A minibinder for a coral eL8/eL30/eS12/Gadd45 domain protein

The surface this binder covers is mostly helical, with small and nonpolar side chains lying among histidines, aromatic rings and charged groups. It belongs to a ribosomal protein eL8/eL30/eS12/Gadd45 domain-containing protein from Scleractinia, the stony corals.

Target sequence: MTQETIENETDEFCRENMGDMVHRLKIRWALQEVLNQAQINGHLVCGVHDAANELAVDLDTIGLCVLVENPRADAGIQVHCRLIEAYCWECAIPVIKVNNSCKLSEMTKHHMMLREPLHCVLVKNLSSDVESVSTLLQFARHSPAPLLKIT

The binder has 90 residues and meets this surface mainly through helices 1 and 3.

Starting design: SLERRLETLYDLRRITREFKADVKREDLSDPDVREQIRQLNEMLKIADDLIEALEAGDSEEVLALYKRGIKEMLAIFNNVMTRKRRRAAQ

Predicted complex (target, then binder):
């Protein structure tokens, strides 16, 4: 086994790890852009109660569900989020999970209006012609309800 | 996949049982606490029925049960907020 072969394997491993990091940053930027545009257009539904109500009355306009994966959240919130997730899957609504409710609140500018951090956001009236939307939807489709770590 | 969908319902059932246990530690003489326990029992029944409908491949019943579950969840949330507001006023 040559030293060059060992070094090449190490370089590929490091390059793949940087590629994964760059990919996650791309997804995070796409999410921020989608949330910004939805907020401007009045297409955000924020909070587990409002999300559940919207799923019950206006299902066809919902293009994306963002849920917080937080096993330390209040049990009522966890029940709501799990049922919303399950229903979205049955209705073919893409789901993305994030690991930080305070950060999601910041990304939607909801921390300015709410006492408690967000655990669920629905995005209505998405257009797949927009690159950031396409990026998010491909991420959501590669695995069921994938987790996006945000800091 | 069917396995992933069932795992999600098993999680829903487990978390709902945990929530019910928490509610049972509150003041059971409060009718809103007793109503919350009834609501959570109904949610557990919906979860069990969903598991059965999924295993039977009854897609129409699965969607009907989820719609019922969403309505029950809204009622659960309203009860939680009512009790929370009452405690804050004390």
């Amino acid at each position: 086994m040559t030293q060059e072969t060992i070094e090449n394997e190490t370089d590929e491993f490091c390059r793949e790890n940087m590629g994964d990091m760059v990919h996650r940053l791309k997804i995070r930027w796409a999410l921020q852009e989608v949330l910004n545009q939805a907020q401007i257009n009045g297409h955000l539904v924020c909070g587990v109660h409002d999300a559940a109500n919207e799923l019950a009355v206006d299902l066809d306009t919902i293009g994306l569900c963002v849920l917080v994966e937080n096993p330390r959240a209040d049990a009522g919130i966890q029940v709501h989020c799990r049922l919303i997730e399950a229903y979205c899957w049955e209705c073919a609504i893409p789901v993305i999970k994030v690991n930080n409710s305070c950060k999601l609140s910041e990304m939607t500018k909801h921390h300015m209006m709410l006492r408690e951090p967000l655990h669920c956001v629905l995005v209505k009236n998405l257009s797949s012609d927009v690159e950031s939307v396409s990026t998010l939807l491909q991420f959501a489709r590669h695995s069921p309800a994938p987790l996006l770590k945000i800091t | 996949s069917l396995e992933r969908r069932l795992e999600t319902l098993y999680d829903l059932r487990r978390i709902t049982r945990e929530f019910k246990a928490d509610v049972k530690r509150e003041d059971l003489s409060d009718p809103d606490v007793r109503e919350q326990i009834r609501q959570l029992n109904e949610m557990l029944k919906i979860a069990d029925d969903l598991i059965e409908a999924l295993e039977a491949g009854d897609s129409e019943e699965v969607l009907a049960l989820y719609k019922r579950g969403i309505k029950e969840m809204l009622a659960i949330f309203n009860n939680v907020m009512t009790r929370k507001r009452r405690r804050a006023a004390q």

All structures and binding effects here are inferred by computation rather than measured. Each variant is compared with the template, the best design so far. Swaps are always in the binder, and the residues they contact are the target's.

The first variant swaps L to Y at position 74 in helix 3, where leucine rests against target H49, A52 and N53. This is predicted to diminish binding. Tyrosine keeps H49 and N53 but loses A52, and binder M43 leaves target L83. The ring may be too bulky for this spot.

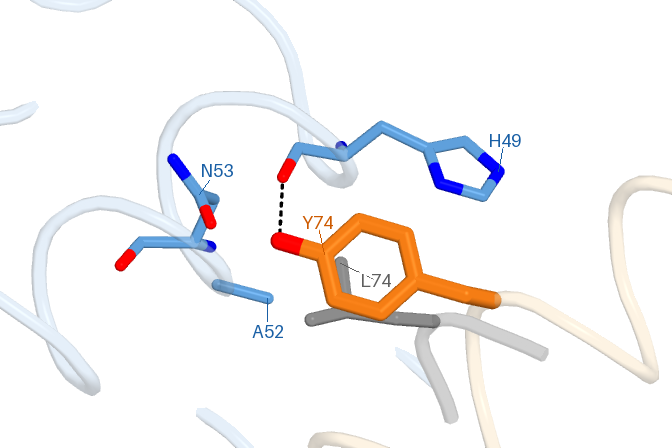
L to Y at position 74, with the old side chain gray, the new one orange and target H49, A52 and N53 blue. In every panel, a dashed line is a polar contact in that particular model; the description keeps to bonds found in a majority of the models.

Next come T to V at position 8 in helix 1 and L to V at position 54 in helix 2. The threonine touches target R82 and A86, while the leucine grazes E90. Predicted binding is about the same. Binder V8 keeps only A86 and V54 has no lasting contact, suggesting that the lost contacts matter little.

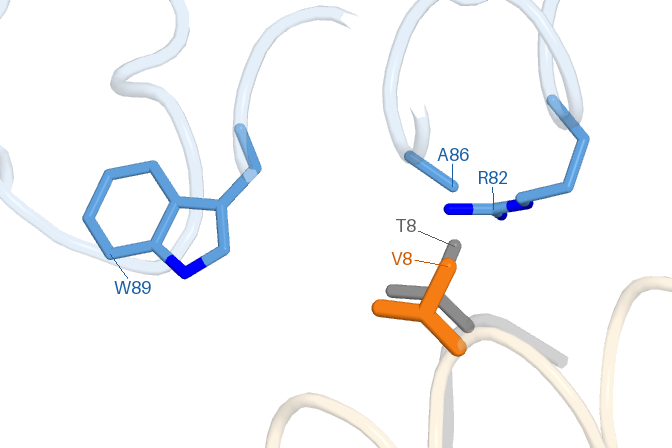
T to V at position 8, beside target R82, A86 and W89.

Another variant pairs L to M at position 74, against target H49, A52 and N53, with K to E at position 84, where the helix 3 lysine forms a salt bridge with target E116. The pair is predicted to diminish binding greatly. Methionine keeps leucine's partners, but the glutamate loses the bridge and lies near the negative target D74. Charge reversal is the likelier cause, though it is not tested alone.

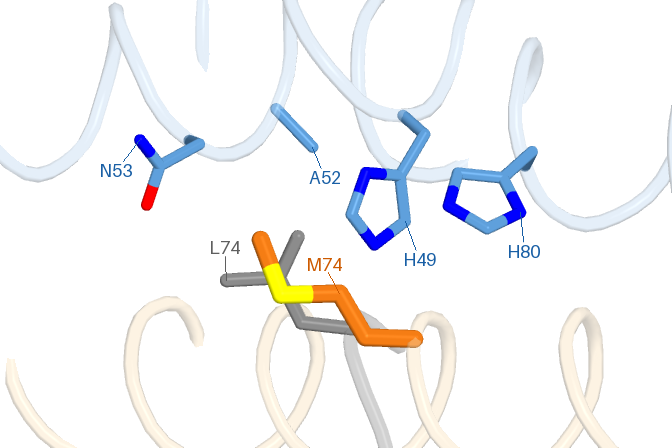
L to M at position 74, with target H49, A52, N53 and H80.

F to L at position 19 comes with L to R at position 54. The helix 1 phenylalanine covers target A75, G76 and V79, and the old leucine brushes E90. Together they are predicted to diminish binding sharply. Binder R54 gains a salt bridge to E90, but L19 hardly reaches the ring's former partners. A broad ring may cover this patch of small residues better.

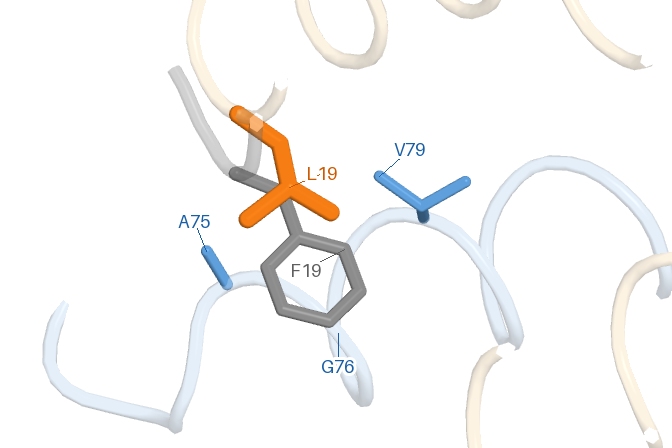
F to L at position 19, near target A75, G76 and V79.

A single swap, L to Q at position 74, again replaces the leucine against target H49, A52 and N53. Binding is predicted to hold steady. Glutamine touches and hydrogen-bonds to H49, perhaps offsetting lost packing and a lost backbone hydrogen bond between binder M73 and target H80. Contact with A52 thus seems dispensable at this position.

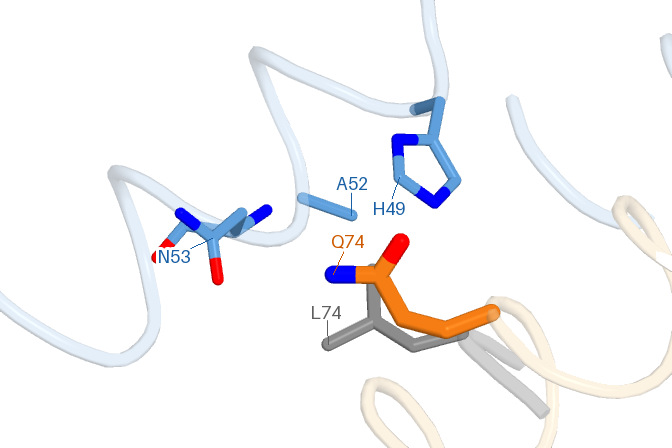
L to Q at position 74, facing target H49, A52 and N53.

The next variant combines F to V at position 19, over target A75, G76 and V79, with K to Q at position 84, the partner of target E116. It is predicted to diminish binding. Valine loses G76, and neutral glutamine makes no stable contact. Either loss could be responsible.

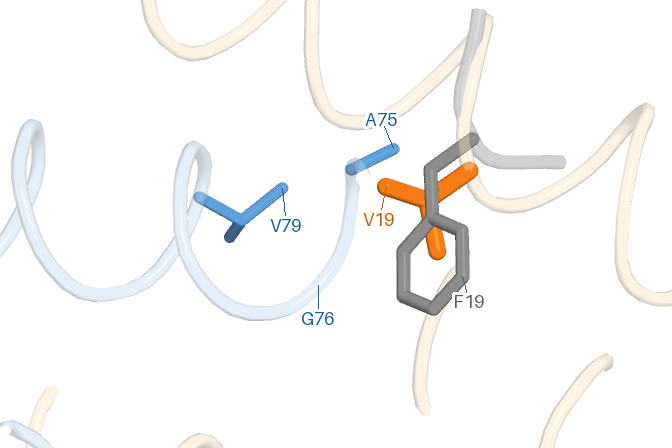
F to V at position 19, with target A75, G76 and V79.

V to I at position 80 alters a helix 3 residue that has no consistent contact with the target. The swap is predicted to boost binding, and this variant becomes the template. Isoleucine just reaches target G76 and H80. Its extra carbon may fill a small gap, although such light contacts offer only a partial explanation.

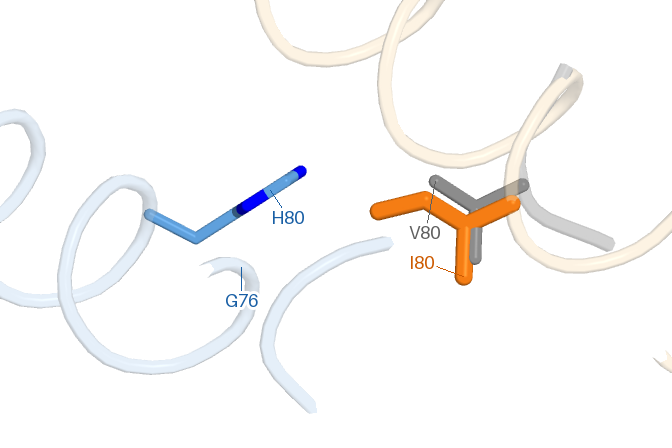
V to I at position 80, beside target G76 and H80.

One helical turn away, F to K at position 77 replaces a ring lying against target V48, H49 and H80. Lysine is predicted to diminish binding. It only skims V48 and H49, while binder F19 loses target V79 and binder I76 loses target H80. A flexible, charged chain probably cannot supply the flat face these histidines favor.

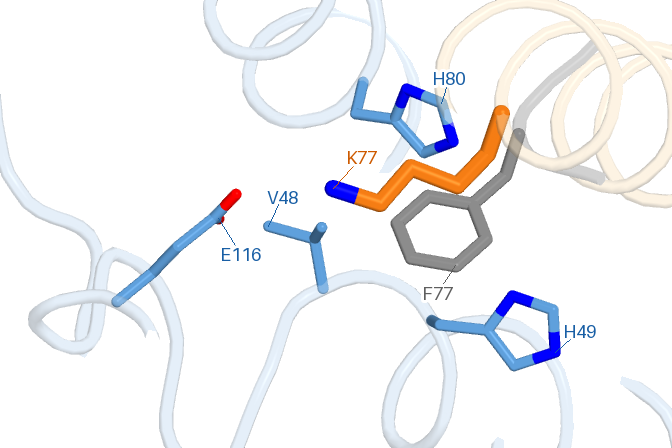
F to K at position 77, with target V48, H49, H80 and E116.

F to S at position 19 is joined by Y to F at position 66. The original phenylalanine covers target A75, G76 and V79, and the helix 3 tyrosine meets L83, A86, Y87 and E90. The combination is predicted to diminish binding. Binder F66 retains tyrosine's partners, whereas S19 keeps only A75, and binder F77 loses target V48 and H80. Shrinking position 19 is a plausible cause, but the missing tyrosine hydroxyl may also count.

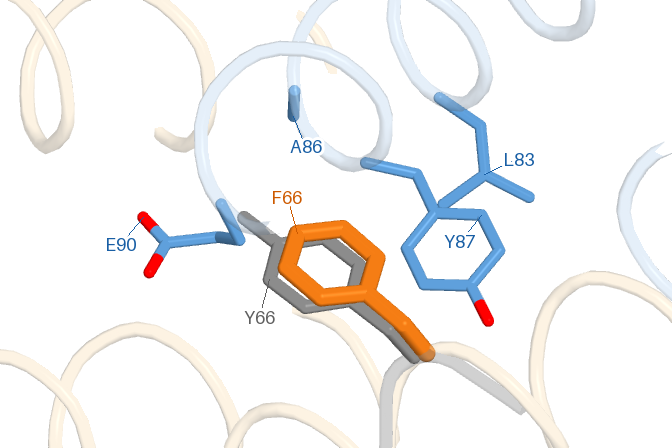
Y to F at position 66, among target L83, A86, Y87 and E90.

Another pairing is T to V at position 8, against target R82 and A86, with I to M at position 76 in helix 3, against target H80. Little changes in predicted binding. Both new residues keep those contacts, and valine adds target W89. Similar size probably makes each an adequate substitute.

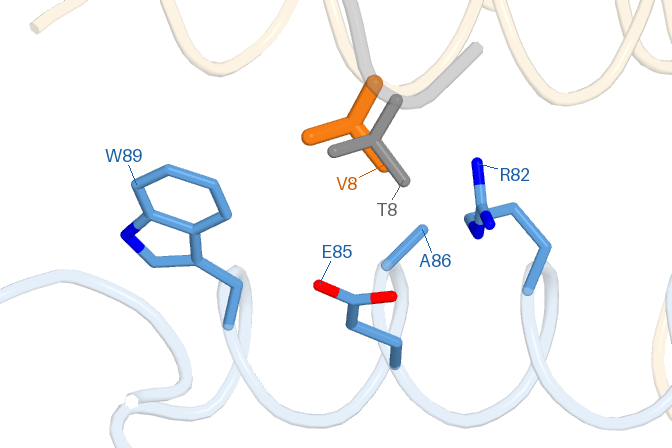
T to V at position 8, near target R82, E85, A86 and W89.

Within helix 3, M to F at position 73 accompanies I to A at position 76. Methionine nestles among target A52, H80, L83 and I84, with a backbone hydrogen bond to H80, which the isoleucine also touches. These swaps are predicted to diminish binding. The ring lies instead on target G76, V79 and H80, without the hydrogen bond, and alanine loses contact. A rigid ring may not fit where methionine does, though the shorter residue at 76 could share the blame.

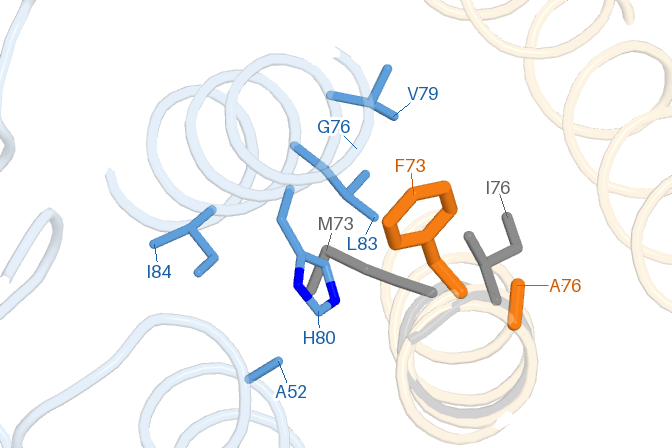
M to F at position 73 and I to A at position 76, with target A52, G76, V79, H80, L83 and I84.

R to K at position 4 is tried with F to H at position 77. The helix 1 arginine touches target W89 and P144 and hydrogen-bonds to the P144 backbone, while the phenylalanine meets V48, H49 and H80. Predicted binding stays roughly level. Lysine makes no lasting contact, and histidine keeps H49 and H80. The arginine's contacts appear expendable, and a smaller ring may suffice at 77.

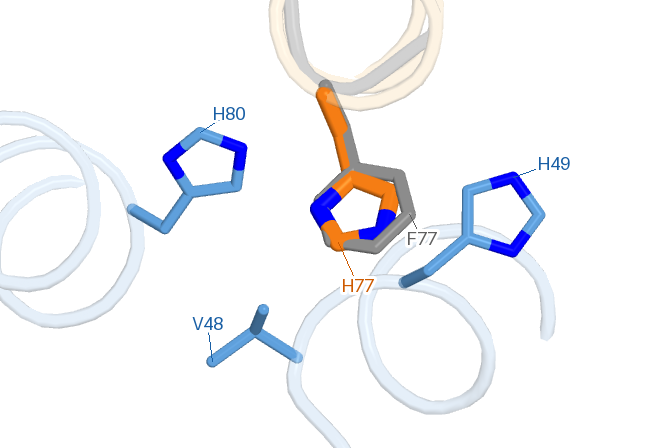
F to H at position 77, beside target V48, H49 and H80.

Y to H at position 66, against target L83, A86, Y87 and E90, comes with L to V at position 74, against H49, A52 and N53. This variant is predicted to diminish binding. Histidine loses L83, and valine scarcely reaches its neighbors. Reduced nonpolar packing at either site could explain the result.

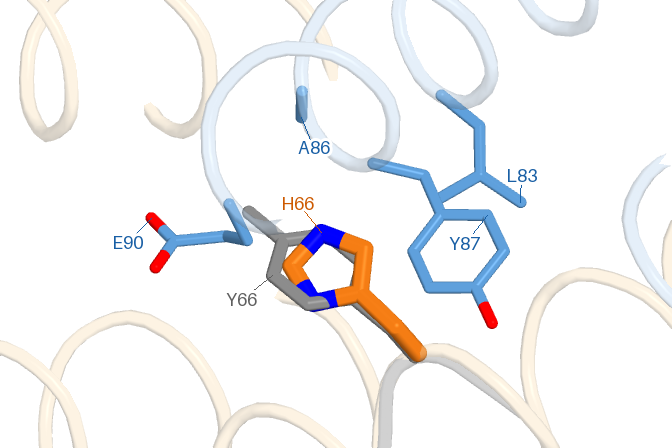
Y to H at position 66, facing target L83, A86, Y87 and E90.

Helix 1 next receives R to M at position 4 and I to Q at position 15. The arginine contacts target W89 and P144, and the isoleucine rests on Q78 and V79. The pair is predicted to boost binding, and both swaps enter the template. Methionine keeps arginine's packing without its backbone hydrogen bond, while glutamine hydrogen-bonds to target Q78 and R82 and lies against R82. An amide plausibly suits these polar neighbors, but neither swap can be credited alone.

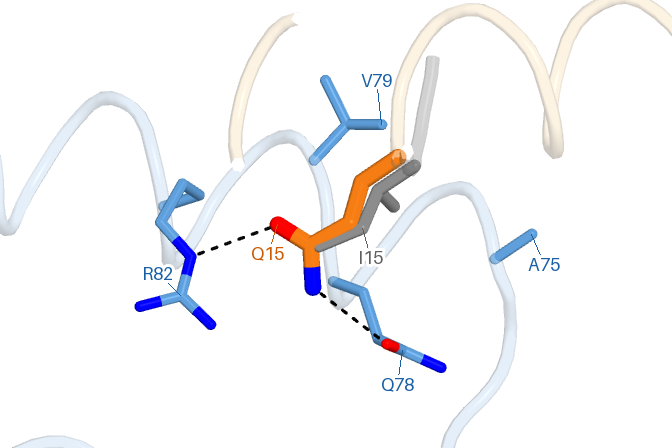
I to Q at position 15, with target A75, Q78, V79 and R82.

R to D at position 5 is combined with M to S at position 73. The helix 1 arginine forms a salt bridge with target E90, and the methionine contacts A52, H80, L83 and I84. The changes are predicted to diminish binding. Aspartate hydrogen-bonds to target W89 but puts negative charge near E90, and serine keeps only H80, with a hydrogen bond. Repulsion and lost packing may both contribute.

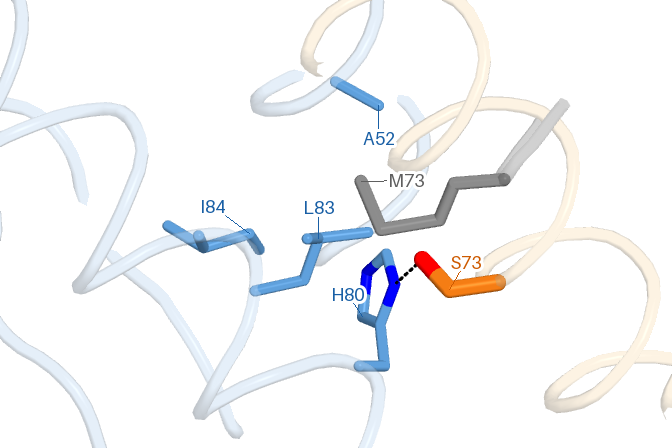
M to S at position 73, among target A52, H80, L83 and I84.

Also in helix 1 are D to E at position 11, against target R82, and D to L at position 22, in faint contact with target A75. Binding is predicted to be essentially unchanged, so the template stays. The contacts are also the same, suggesting that neither larger side chain finds anything new to hold.

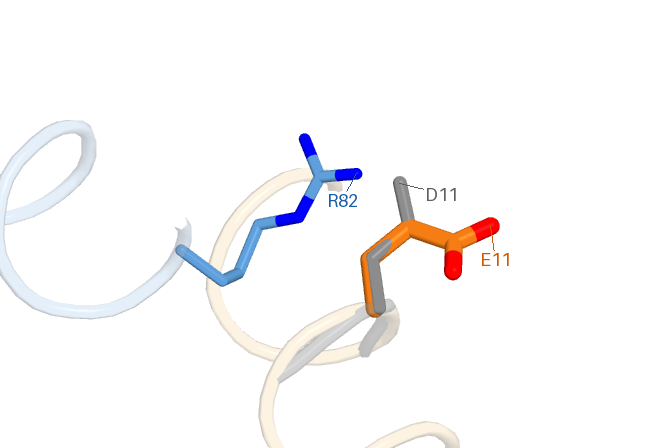
D to E at position 11, beside target R82.

T to F at position 8 comes with G to M at position 69. The threonine meets target R82, E85 and A86, and the helix 3 glycine lightly touches L83. Together they are predicted to diminish binding substantially. Both new side chains press on L83, phenylalanine gives up E85 and A86, and binder L12 loses target R82 and L83. The added bulk probably crowds out existing packing.

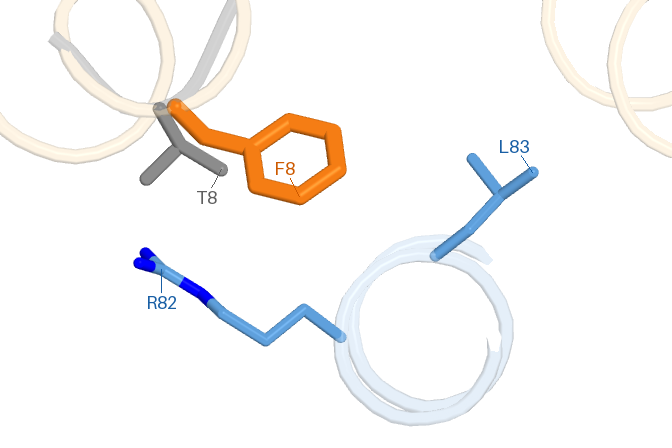
T to F at position 8, near target R82 and L83, with the old binder overlaid on the new pose.

L to D at position 12 is paired with K to H at position 84. The helix 1 leucine lies on target R82 and L83, and the lysine bridges to E116. This variant is predicted to diminish binding severely. It cannot be placed reliably on the target, so no contacts explain the result. Burying a charge beside L83 and giving up the salt bridge are both possible causes.

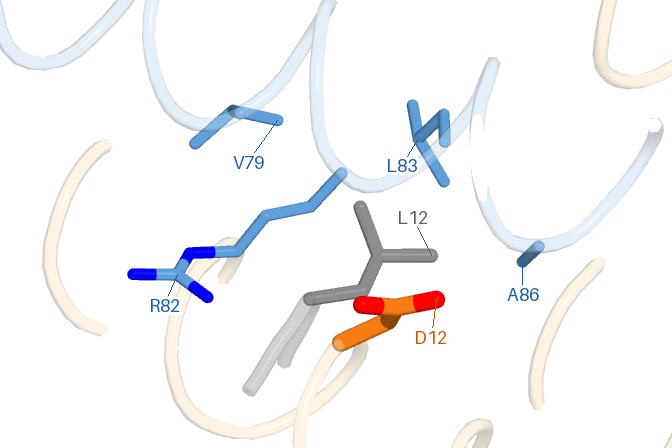
L to D at position 12, with target V79, R82, L83 and A86.

The best design overall carries R to M at position 4, I to Q at position 15 and V to I at position 80. Together these swaps are predicted to boost binding greatly over the start, and the interface is modelled with confidence.

Final design: SLEMRLETLYDLRRQTREFKADVKREDLSDPDVREQIRQLNEMLKIADDLIEALEAGDSEEVLALYKRGIKEMLAIFNNIMTRKRRRAAQ

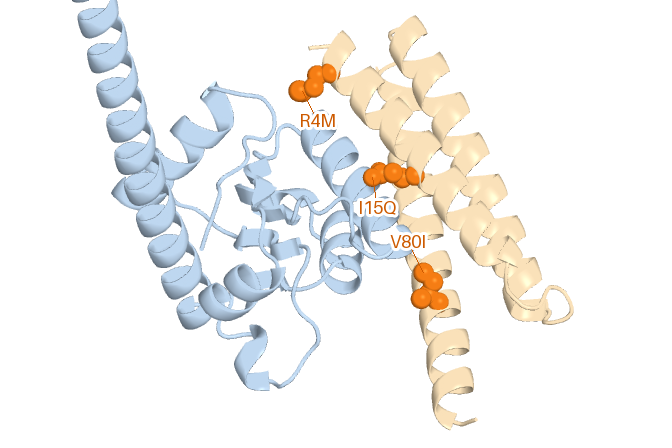
The final complex, with the target pale blue, the binder pale orange and side chains that differ from the start as orange spheres.

For this target, the predictions favor a largely nonpolar center around target H80 and L83, supplied by binder L12, M43, Y66, I70, M73 and I76, with isoleucine at position 80 alongside. They favor phenylalanine at binder position 19 and a ring at 77. Around that center, they favor binder M4 together with the hydrogen-bonding Q15, and positive side chains at 5 and 84 facing target E90 and E116.

Binder position 74 accepts leucine or glutamine, and position 8 threonine or valine. The predictions disfavor tyrosine at 74 and lysine at 77. On the less direct evidence of paired swaps, they also disfavor acids at 5, 12 and 84, smaller residues at 19, phenylalanine or serine at 73, and added bulk at 8 and 69.